Researcher: A loop proline sits amid the binding site on small ribosomal subunit protein uS10 from Tremblaya princeps. The target sequence is: MRLVLKSFSPRAVQYTAALLCRTIAAAGIGRVCTVPLPMRRRRFDLLRSPHIDKRAMDQMEVRTHKMLIHMPCPTTWLAEELMSADVPAGVAIRVSP

The 94-residue minibinder starts as: SPEEEELAGLKRIKELIKEIESNKSVGELFKEIAVIAYYALAEEEGVDMENVDDLSIEEIVELIMEVGGYDAMEMVDWIKHLRSVVKEFVAALQ

Backbone model:
């Protein structure tokens, strides 16, 4: 089973990964691996002021940090415990087989 | 220019992979993790998964770029990060 963690905050991703890995390790179902995934950058230009000045454009960048947790298939009890974990706001978790 | 940056990134990718492959333990673990990363990204994007078990690290990285829509500099950053993680893990195993 794979958990993909995404956030704009790298600290939030790291904290969530540590929290989930501790929970999984405590269940003793097998080896858990954390794998960094490529960070996505999206860049776009925004004008700074209501009066448009093209020479004063800000270059904006949104960084999406990703991490994979690879684990054995959890029991129903462990799955419920993972879903109830105190995950910080701004972290998206996707589950896939 | 954006085109020059992309070409420089592609050259850097090849250099990094060659260095990674020069250490057998690092190269083997790096490849195993890259395979896992590929399958996770392919599933996330809903793309048909290719069998990558027998591919080179360079070929797997190319597939990751294609599936994830990453540019070369994004891949350079990731390869550097993963190399650091792998080297630390290999050193801890001794």
């Amino acid at each position: 089973m794979r958990l993909v963690l995404k956030s704009f905050s790298p600290r939030a991703v790291q904290y969530t990964a540590a929290l989930l890995c501790r929970t999984i390790a405590a269940a003793g179902i097998g080896r858990v691996c954390t794998v960094p995934l490529p960070m996505r950058r999206r860049r776009f230009d925004l004008l700074r002021s209501p009066h448009i000045d093209k020479r004063a454009m800000d270059q904006m960048e949104v960084r999406t940090h990703k991490m994979l947790i690879h684990m054995p298939c959890p029991t129903t009890w462990l799955a419920e415990e993972l879903m109830s974990a105190d995950v910080p706001a701004g972290v998206a978790i996707r589950v896939s087989p | 220019s954006p085109e020059e940056e992309e070409l420089a990134g592609l050259k850097r990718i090849k250099e990094l992979i060659k260095e990674i492959e020069s250490n057998k333990s690092v190269g083997e673990l790096f490849k195993e993790i890259a395979v896992i990363a590929y399958y996770a990204l392919a599933e996330e994007e809903g793309v048909d998964m290719e069998n990558v078990d027998d591919l080179s690290i360079e070929e797997i990285v190319e597939l990751i770029m294609e599936v994830g829509g990453y540019d070369a500099m994004e891949m350079v950053d990731w390869i550097k990060h993963l190399r650091s993680v792998v080297k630390e893990f290999v050193a801890a195993l001794q």

Modeller: The structures here are computed, so every effect on binding is a prediction rather than a measurement.

Researcher: The binder's loop residue Tyr70 rests against target Pro38 and Arg40, and hydrogen-bonds to the target's Lys66 and Pro38 backbone. True or false: Tyr70→Ile would boost affinity.

Modeller: False; predicted affinity goes down, and no reliable bound arrangement emerges. Isoleucine probably cannot replace the hydroxyl-bearing ring.

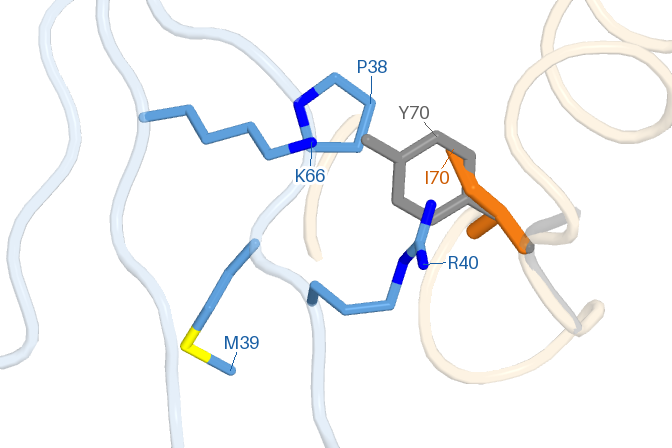
Tyr70→Ile laid onto the earlier pose, with the old side chain gray, the new one orange, and target Pro38, Arg40 and Lys66 blue. Only one of the repeated predictions is pictured each time, with dashes for its possible hydrogen bonds; the discussion ignores those that don't recur across predictions.

Researcher: Glu74, in binder helix 4, hydrogen-bonds to the target's Arg41 backbone. Tell me whether Glu74→Asn gains or loses affinity.

Modeller: Neither; computed affinity is about unchanged. Asparagine bonds to the target's Met39 backbone instead, and binder Glu45 pairs with target Arg40, which may compensate. Glu74 stays.

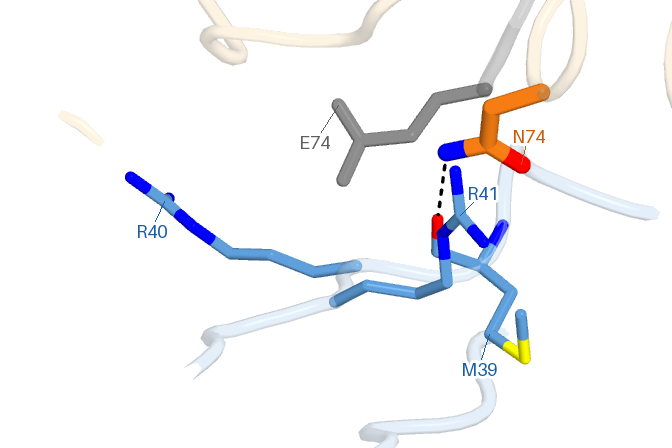
Glu74→Asn beside target Met39, Arg40 and Arg41.

Researcher: Glu43, in binder helix 2, forms a salt bridge with target Arg2 and touches and hydrogen-bonds to target Ser96. Is Glu43→Ile going to bind worse?

Modeller: No, about equally, by prediction. Isoleucine only grazes those residues, suggesting the polar contacts add little. The edit is set aside.

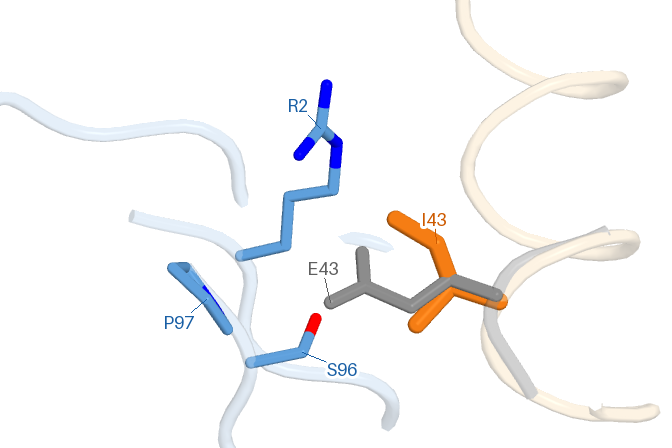
Glu43→Ile beside target Arg2 and Ser96.

Researcher: Trp78, in binder helix 4, lies against target Leu37 and Pro38 and hydrogen-bonds to the neighbouring Pro36 backbone. Relative to the best design so far, is Trp78→Met tighter or looser?

Modeller: Looser in the prediction, with the binder's placement uncertain. Methionine is hydrophobic but lacks the broad ring and NH donor that probably suit this stretch.

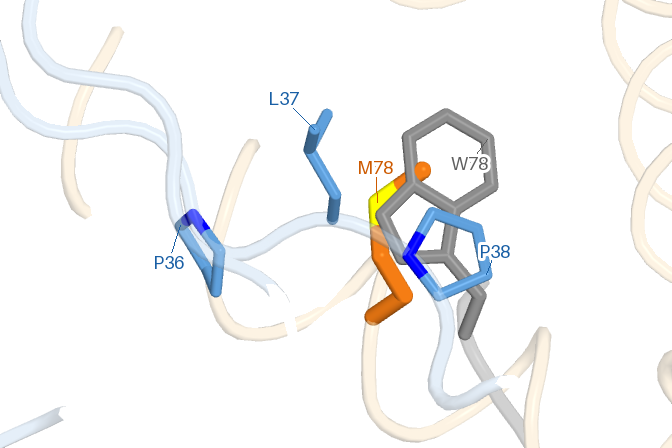
Trp78→Met beside target Pro36, Leu37 and Pro38.

Researcher: How would binding shift with Glu74→Met, replacing the binder side chain that bonds to the target's Arg41 backbone?

Modeller: It is predicted to weaken, and no convincing complex forms. Since asparagine is tolerated, the position seems to need a polar group.

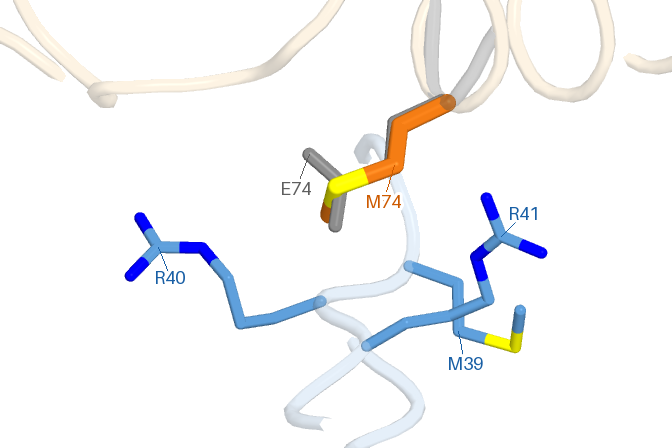
Glu74→Met laid onto the earlier pose, near target Met39, Arg40 and Arg41.

Researcher: Met75, in binder helix 4, just brushes target Pro38. Is Met75→Arg something I'd regret ordering?

Modeller: Probably; modelled binding gets worse. There is no dependable structure to explain it, though a positive charge may sit poorly near a target segment carrying Arg40 and Arg41.

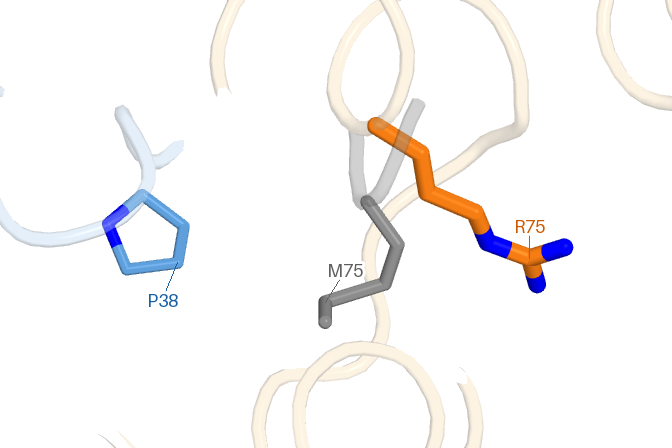
Met75→Arg beside target Pro38.

Researcher: Back to binder Trp78, lying along target Pro36 to Pro38. True or false: Trp78→Glu would raise affinity.

Modeller: False; expected affinity falls, and the binder finds no clear placement. A carboxylate likely suits this nonpolar patch badly, and it cannot donate a hydrogen bond to a backbone carbonyl.

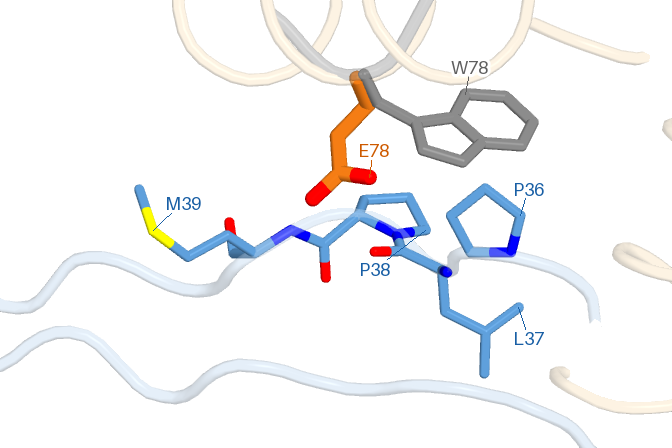
Trp78→Glu laid onto the earlier pose, near target Pro36, Leu37 and Pro38.

Researcher: Ile33, in binder helix 2, leans on target Val35. Does Ile33→Val gain or lose affinity?

Modeller: Neither; predicted affinity holds. Valine keeps that contact, so isoleucine's extra carbon seems dispensable. The edit is not carried forward.

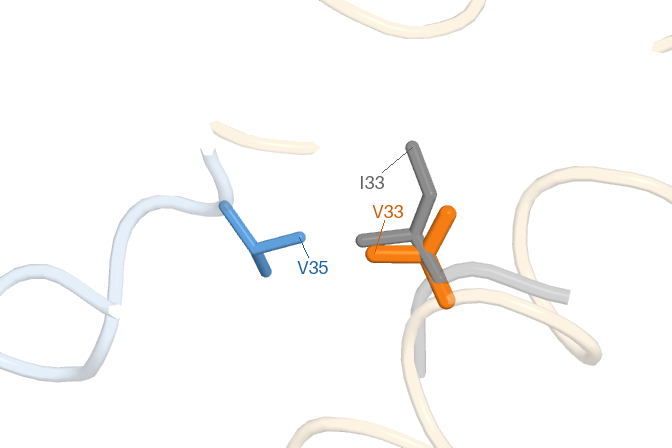
Ile33→Val beside target Val35.

Researcher: Asp54, in a binder loop, has no lasting contact with the target. Will Asp54→Gly bind worse?

Modeller: No, about equally in the model. Glycine makes no lasting contact either, probably because this position lies outside the interface. Asp54 stays.

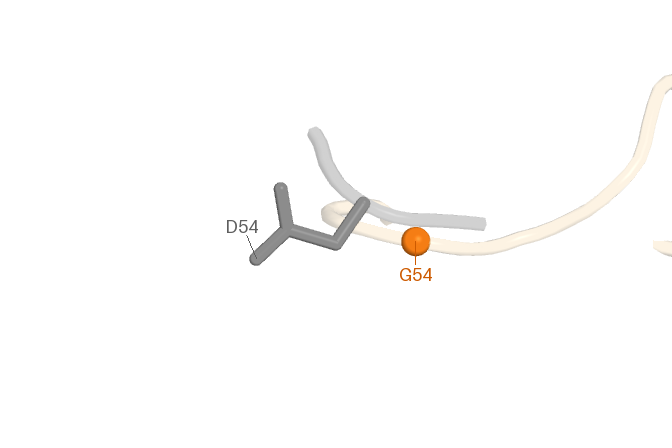
Asp54→Gly, with no target residue near enough to draw.

Researcher: Trp78→Val replaces the binder ring that covers target Leu37 and Pro38. Tighter or looser than the best design so far?

Modeller: Looser, as computed, with no trustworthy bound structure. Valine, like methionine, is greasy, so hydrophobicity alone appears insufficient without tryptophan's size or hydrogen bond.

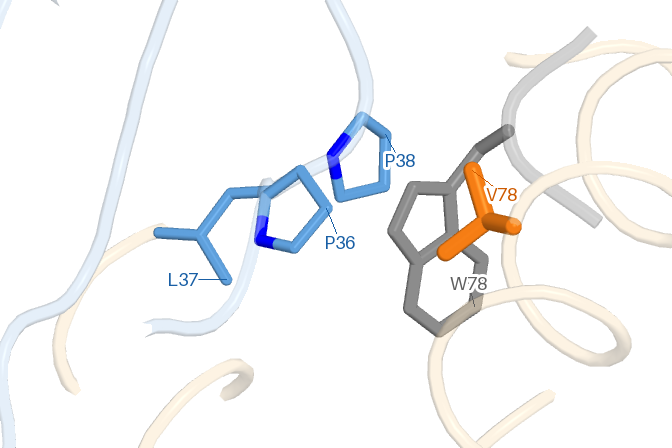
Trp78→Val beside target Pro36, Leu37 and Pro38.

Researcher: How would binding shift if the binder took on Ile33→Lys, where isoleucine meets target Val35?

Modeller: It is predicted to strengthen greatly, making this the best design so far. Lysine still lies on Val35 and adds a hydrogen bond to the target's Thr34 backbone. Its hydrocarbon stem probably does isoleucine's job while its amine anchors to the strand.

Elsewhere, binder Ile36 gains contact with target Val35 and Leu68, and binder Glu45 pairs with target Arg40. Binder Ala40 leaves target Leu68, binder Glu43 stops packing against target Ser96, and binder Tyr70 loses its bond to target Lys66.

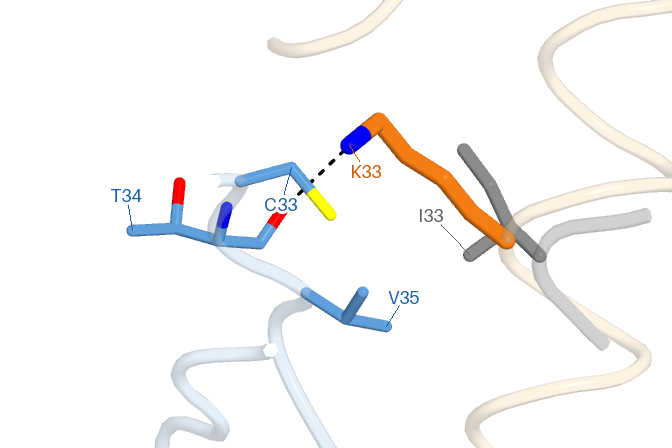
Ile33→Lys beside target Cys33, Thr34 and Val35.

Researcher: In that design, binder Tyr70 rests on target Pro38 and Arg40. Would I regret ordering Tyr70→Phe?

Modeller: Probably; predicted binding worsens. Phenylalanine touches the same residues, so the contacts don't explain this round. The missing hydroxyl seems to matter nonetheless.

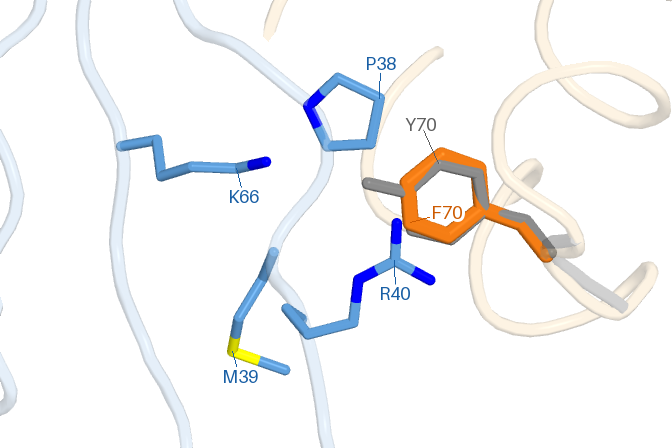
Tyr70→Phe beside target Pro38, Arg40 and Lys66.

Researcher: Ile36, in binder helix 2, sits against target Val35 and Leu68. True or false: Ile36→Leu would boost affinity.

Modeller: True, computed affinity goes up, and the edit joins Lys33 in the best design so far. Leucine keeps target Val35 and trades Leu68 for target His70. Binder Ala40 and Leu41 now meet target Leu68 and Pro38 respectively, and binder Tyr70 regains its bond to target Lys66, although binder Glu43 and Glu45 lose their salt bridges. Moving the side chain's branch away from the backbone may let the helix settle better.

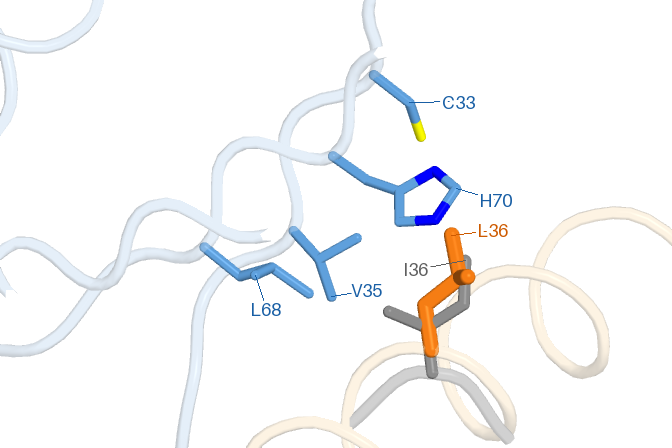
Ile36→Leu beside target Val35, Leu68 and His70.

Researcher: Met49, in a binder loop, skims target Arg2. Tell me whether Met49→Trp gains or loses affinity.

Modeller: Neither; modelled affinity stays level. Tryptophan finds no stable target contact, so its bulk apparently goes unused. Met49 stays.

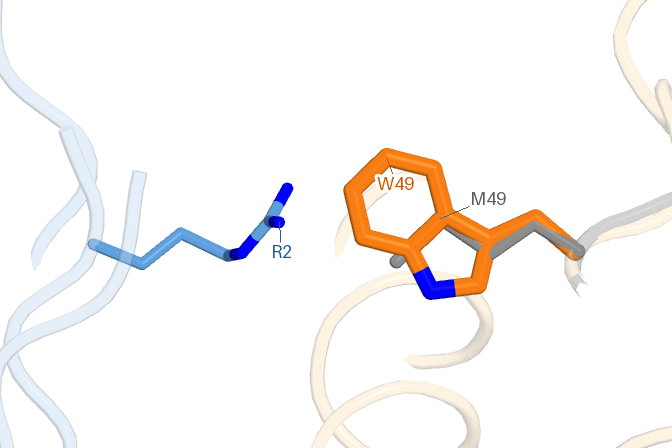
Met49→Trp beside target Arg2.

Researcher: Glu32, in binder helix 2, forms a salt bridge with target Arg31. Is Glu32→Asp going to bind worse?

Modeller: No, it is expected to bind about equally. The shorter acid loses the bridge, which suggests that pairing is worth little, as is common when water competes. Glu32 stays.

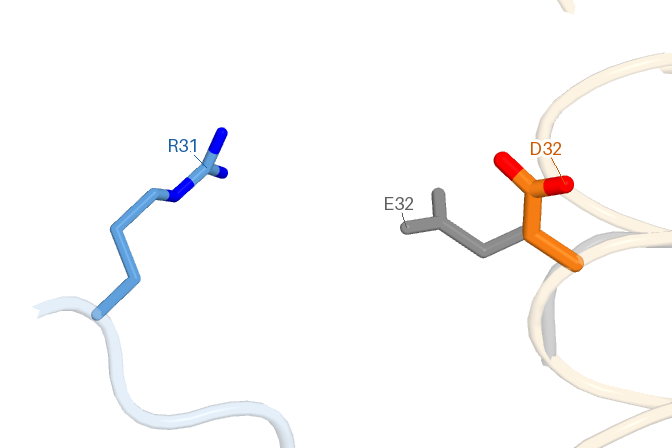
Glu32→Asp beside target Arg31.

Researcher: Binder Glu74 now forms a salt bridge with target Arg41. Relative to the best design so far, is Glu74→Asp tighter or looser?

Modeller: Neither; predicted affinity roughly matches. Aspartate keeps the bridge, though binder Tyr70 loses its bond to the target's Pro38 backbone. Polarity seems to count more than length here. Glu74 is retained.

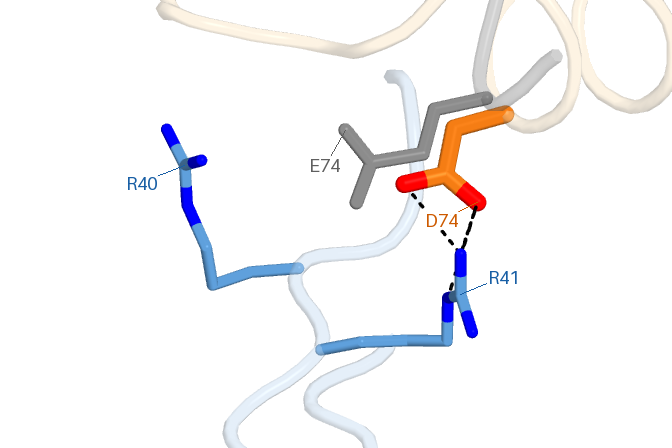
Glu74→Asp beside target Arg40 and Arg41.

Researcher: Ile64, in binder helix 3, makes only glancing contact with target Pro38. How would binding shift with Ile64→Arg?

Modeller: It is predicted to weaken sharply, leaving no credible complex. So light a contact doesn't explain that. A long, charged side chain might crowd the target loop or disturb the binder's own packing.

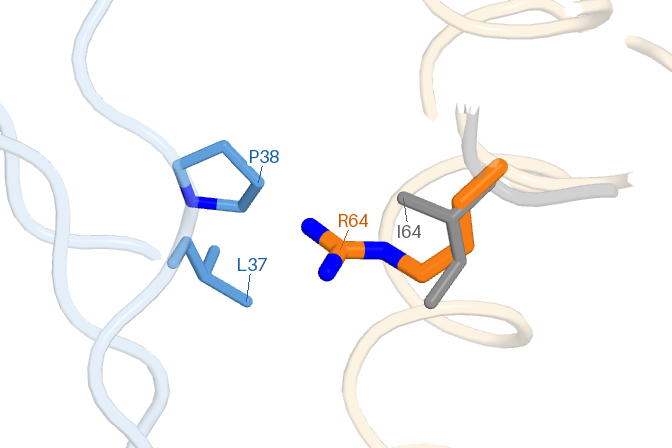
Ile64→Arg laid onto the earlier pose, near target Leu37 and Pro38.

Researcher: Binder Leu36 touches target Val35 and His70. Is Leu36→His an order I'd regret?

Modeller: Not really; computed binding is about unchanged. Histidine gives up Val35 but keeps His70. Reaching that target histidine may be what distinguishes both residues from isoleucine. Leu36 stays.

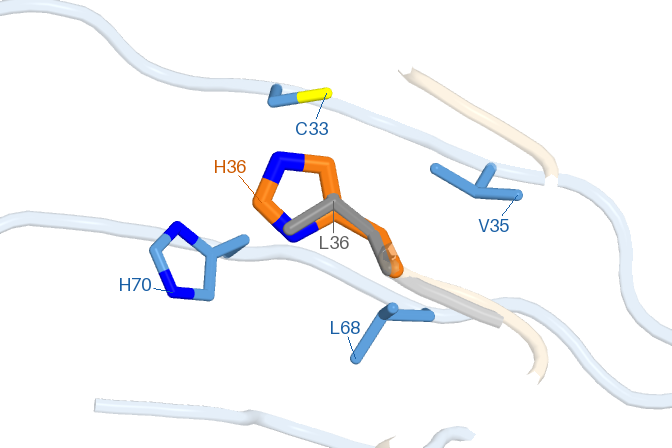
Leu36→His beside target Val35, Leu68 and His70.

Researcher: Binder Lys33 bonds to the target's Thr34 backbone and lies on its Val35. True or false: Lys33→Gln would raise affinity.

Modeller: False; predicted affinity drops. Glutamine keeps the Val35 contact but, like isoleucine and valine, lacks the backbone bond. That points to lysine's reach and charged tip as its likely advantage.

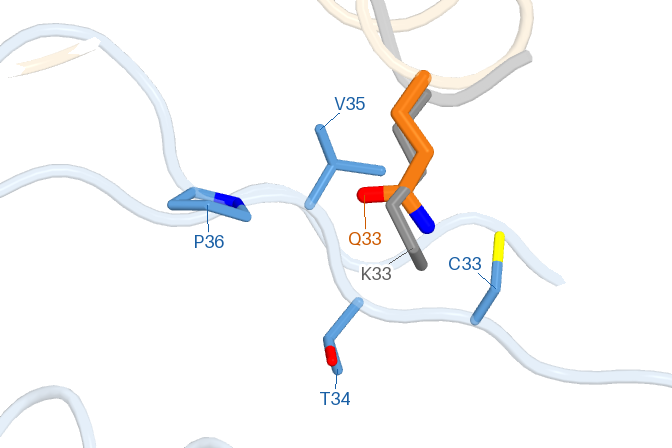
Lys33→Gln beside target Thr34 and Val35.

Researcher: Which design comes out best overall?

Modeller: The one carrying Ile33→Lys and Ile36→Leu, predicted to bind far better than the start, with a confidently modelled interface. Its sequence is: SPEEEELAGLKRIKELIKEIESNKSVGELFKEKAVLAYYALAEEEGVDMENVDDLSIEEIVELIMEVGGYDAMEMVDWIKHLRSVVKEFVAALQ

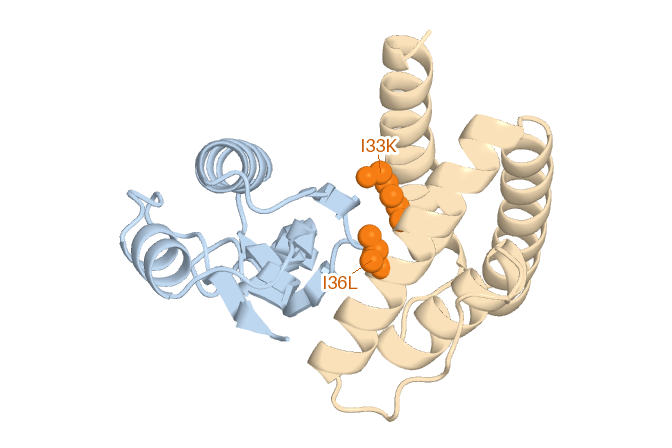
The whole final complex, with the target pale blue, the binder pale orange, and the Ile33→Lys and Ile36→Leu side chains as orange spheres.

Researcher: What does this target want from a binder?

Modeller: The predictions favor aromatic rings with hydrogen-bonding groups around the target's Pro36 to Arg40 stretch. Binder Trp78 and Tyr70 outperform every replacement tried. Binder His81 and Leu82 also cover target Pro36, though no round tests them.

Along the target's strands, they favor lysine at binder position 33, spanning target Val35 to reach the Thr34 backbone, and leucine or histidine at binder position 36, against target His70. Binder position 74 does best with a polar side chain, whether glutamate, aspartate or asparagine. The salt bridges from binder positions 32 and 43 look dispensable, and its loop positions 49 and 54 tolerate the edits tried.

On the binder, the predictions argue against removing the Trp78 ring or the Tyr70 hydroxyl, placing methionine at 74, and putting arginine at 75 or especially 64, where hydrophobic side chains border target Pro38.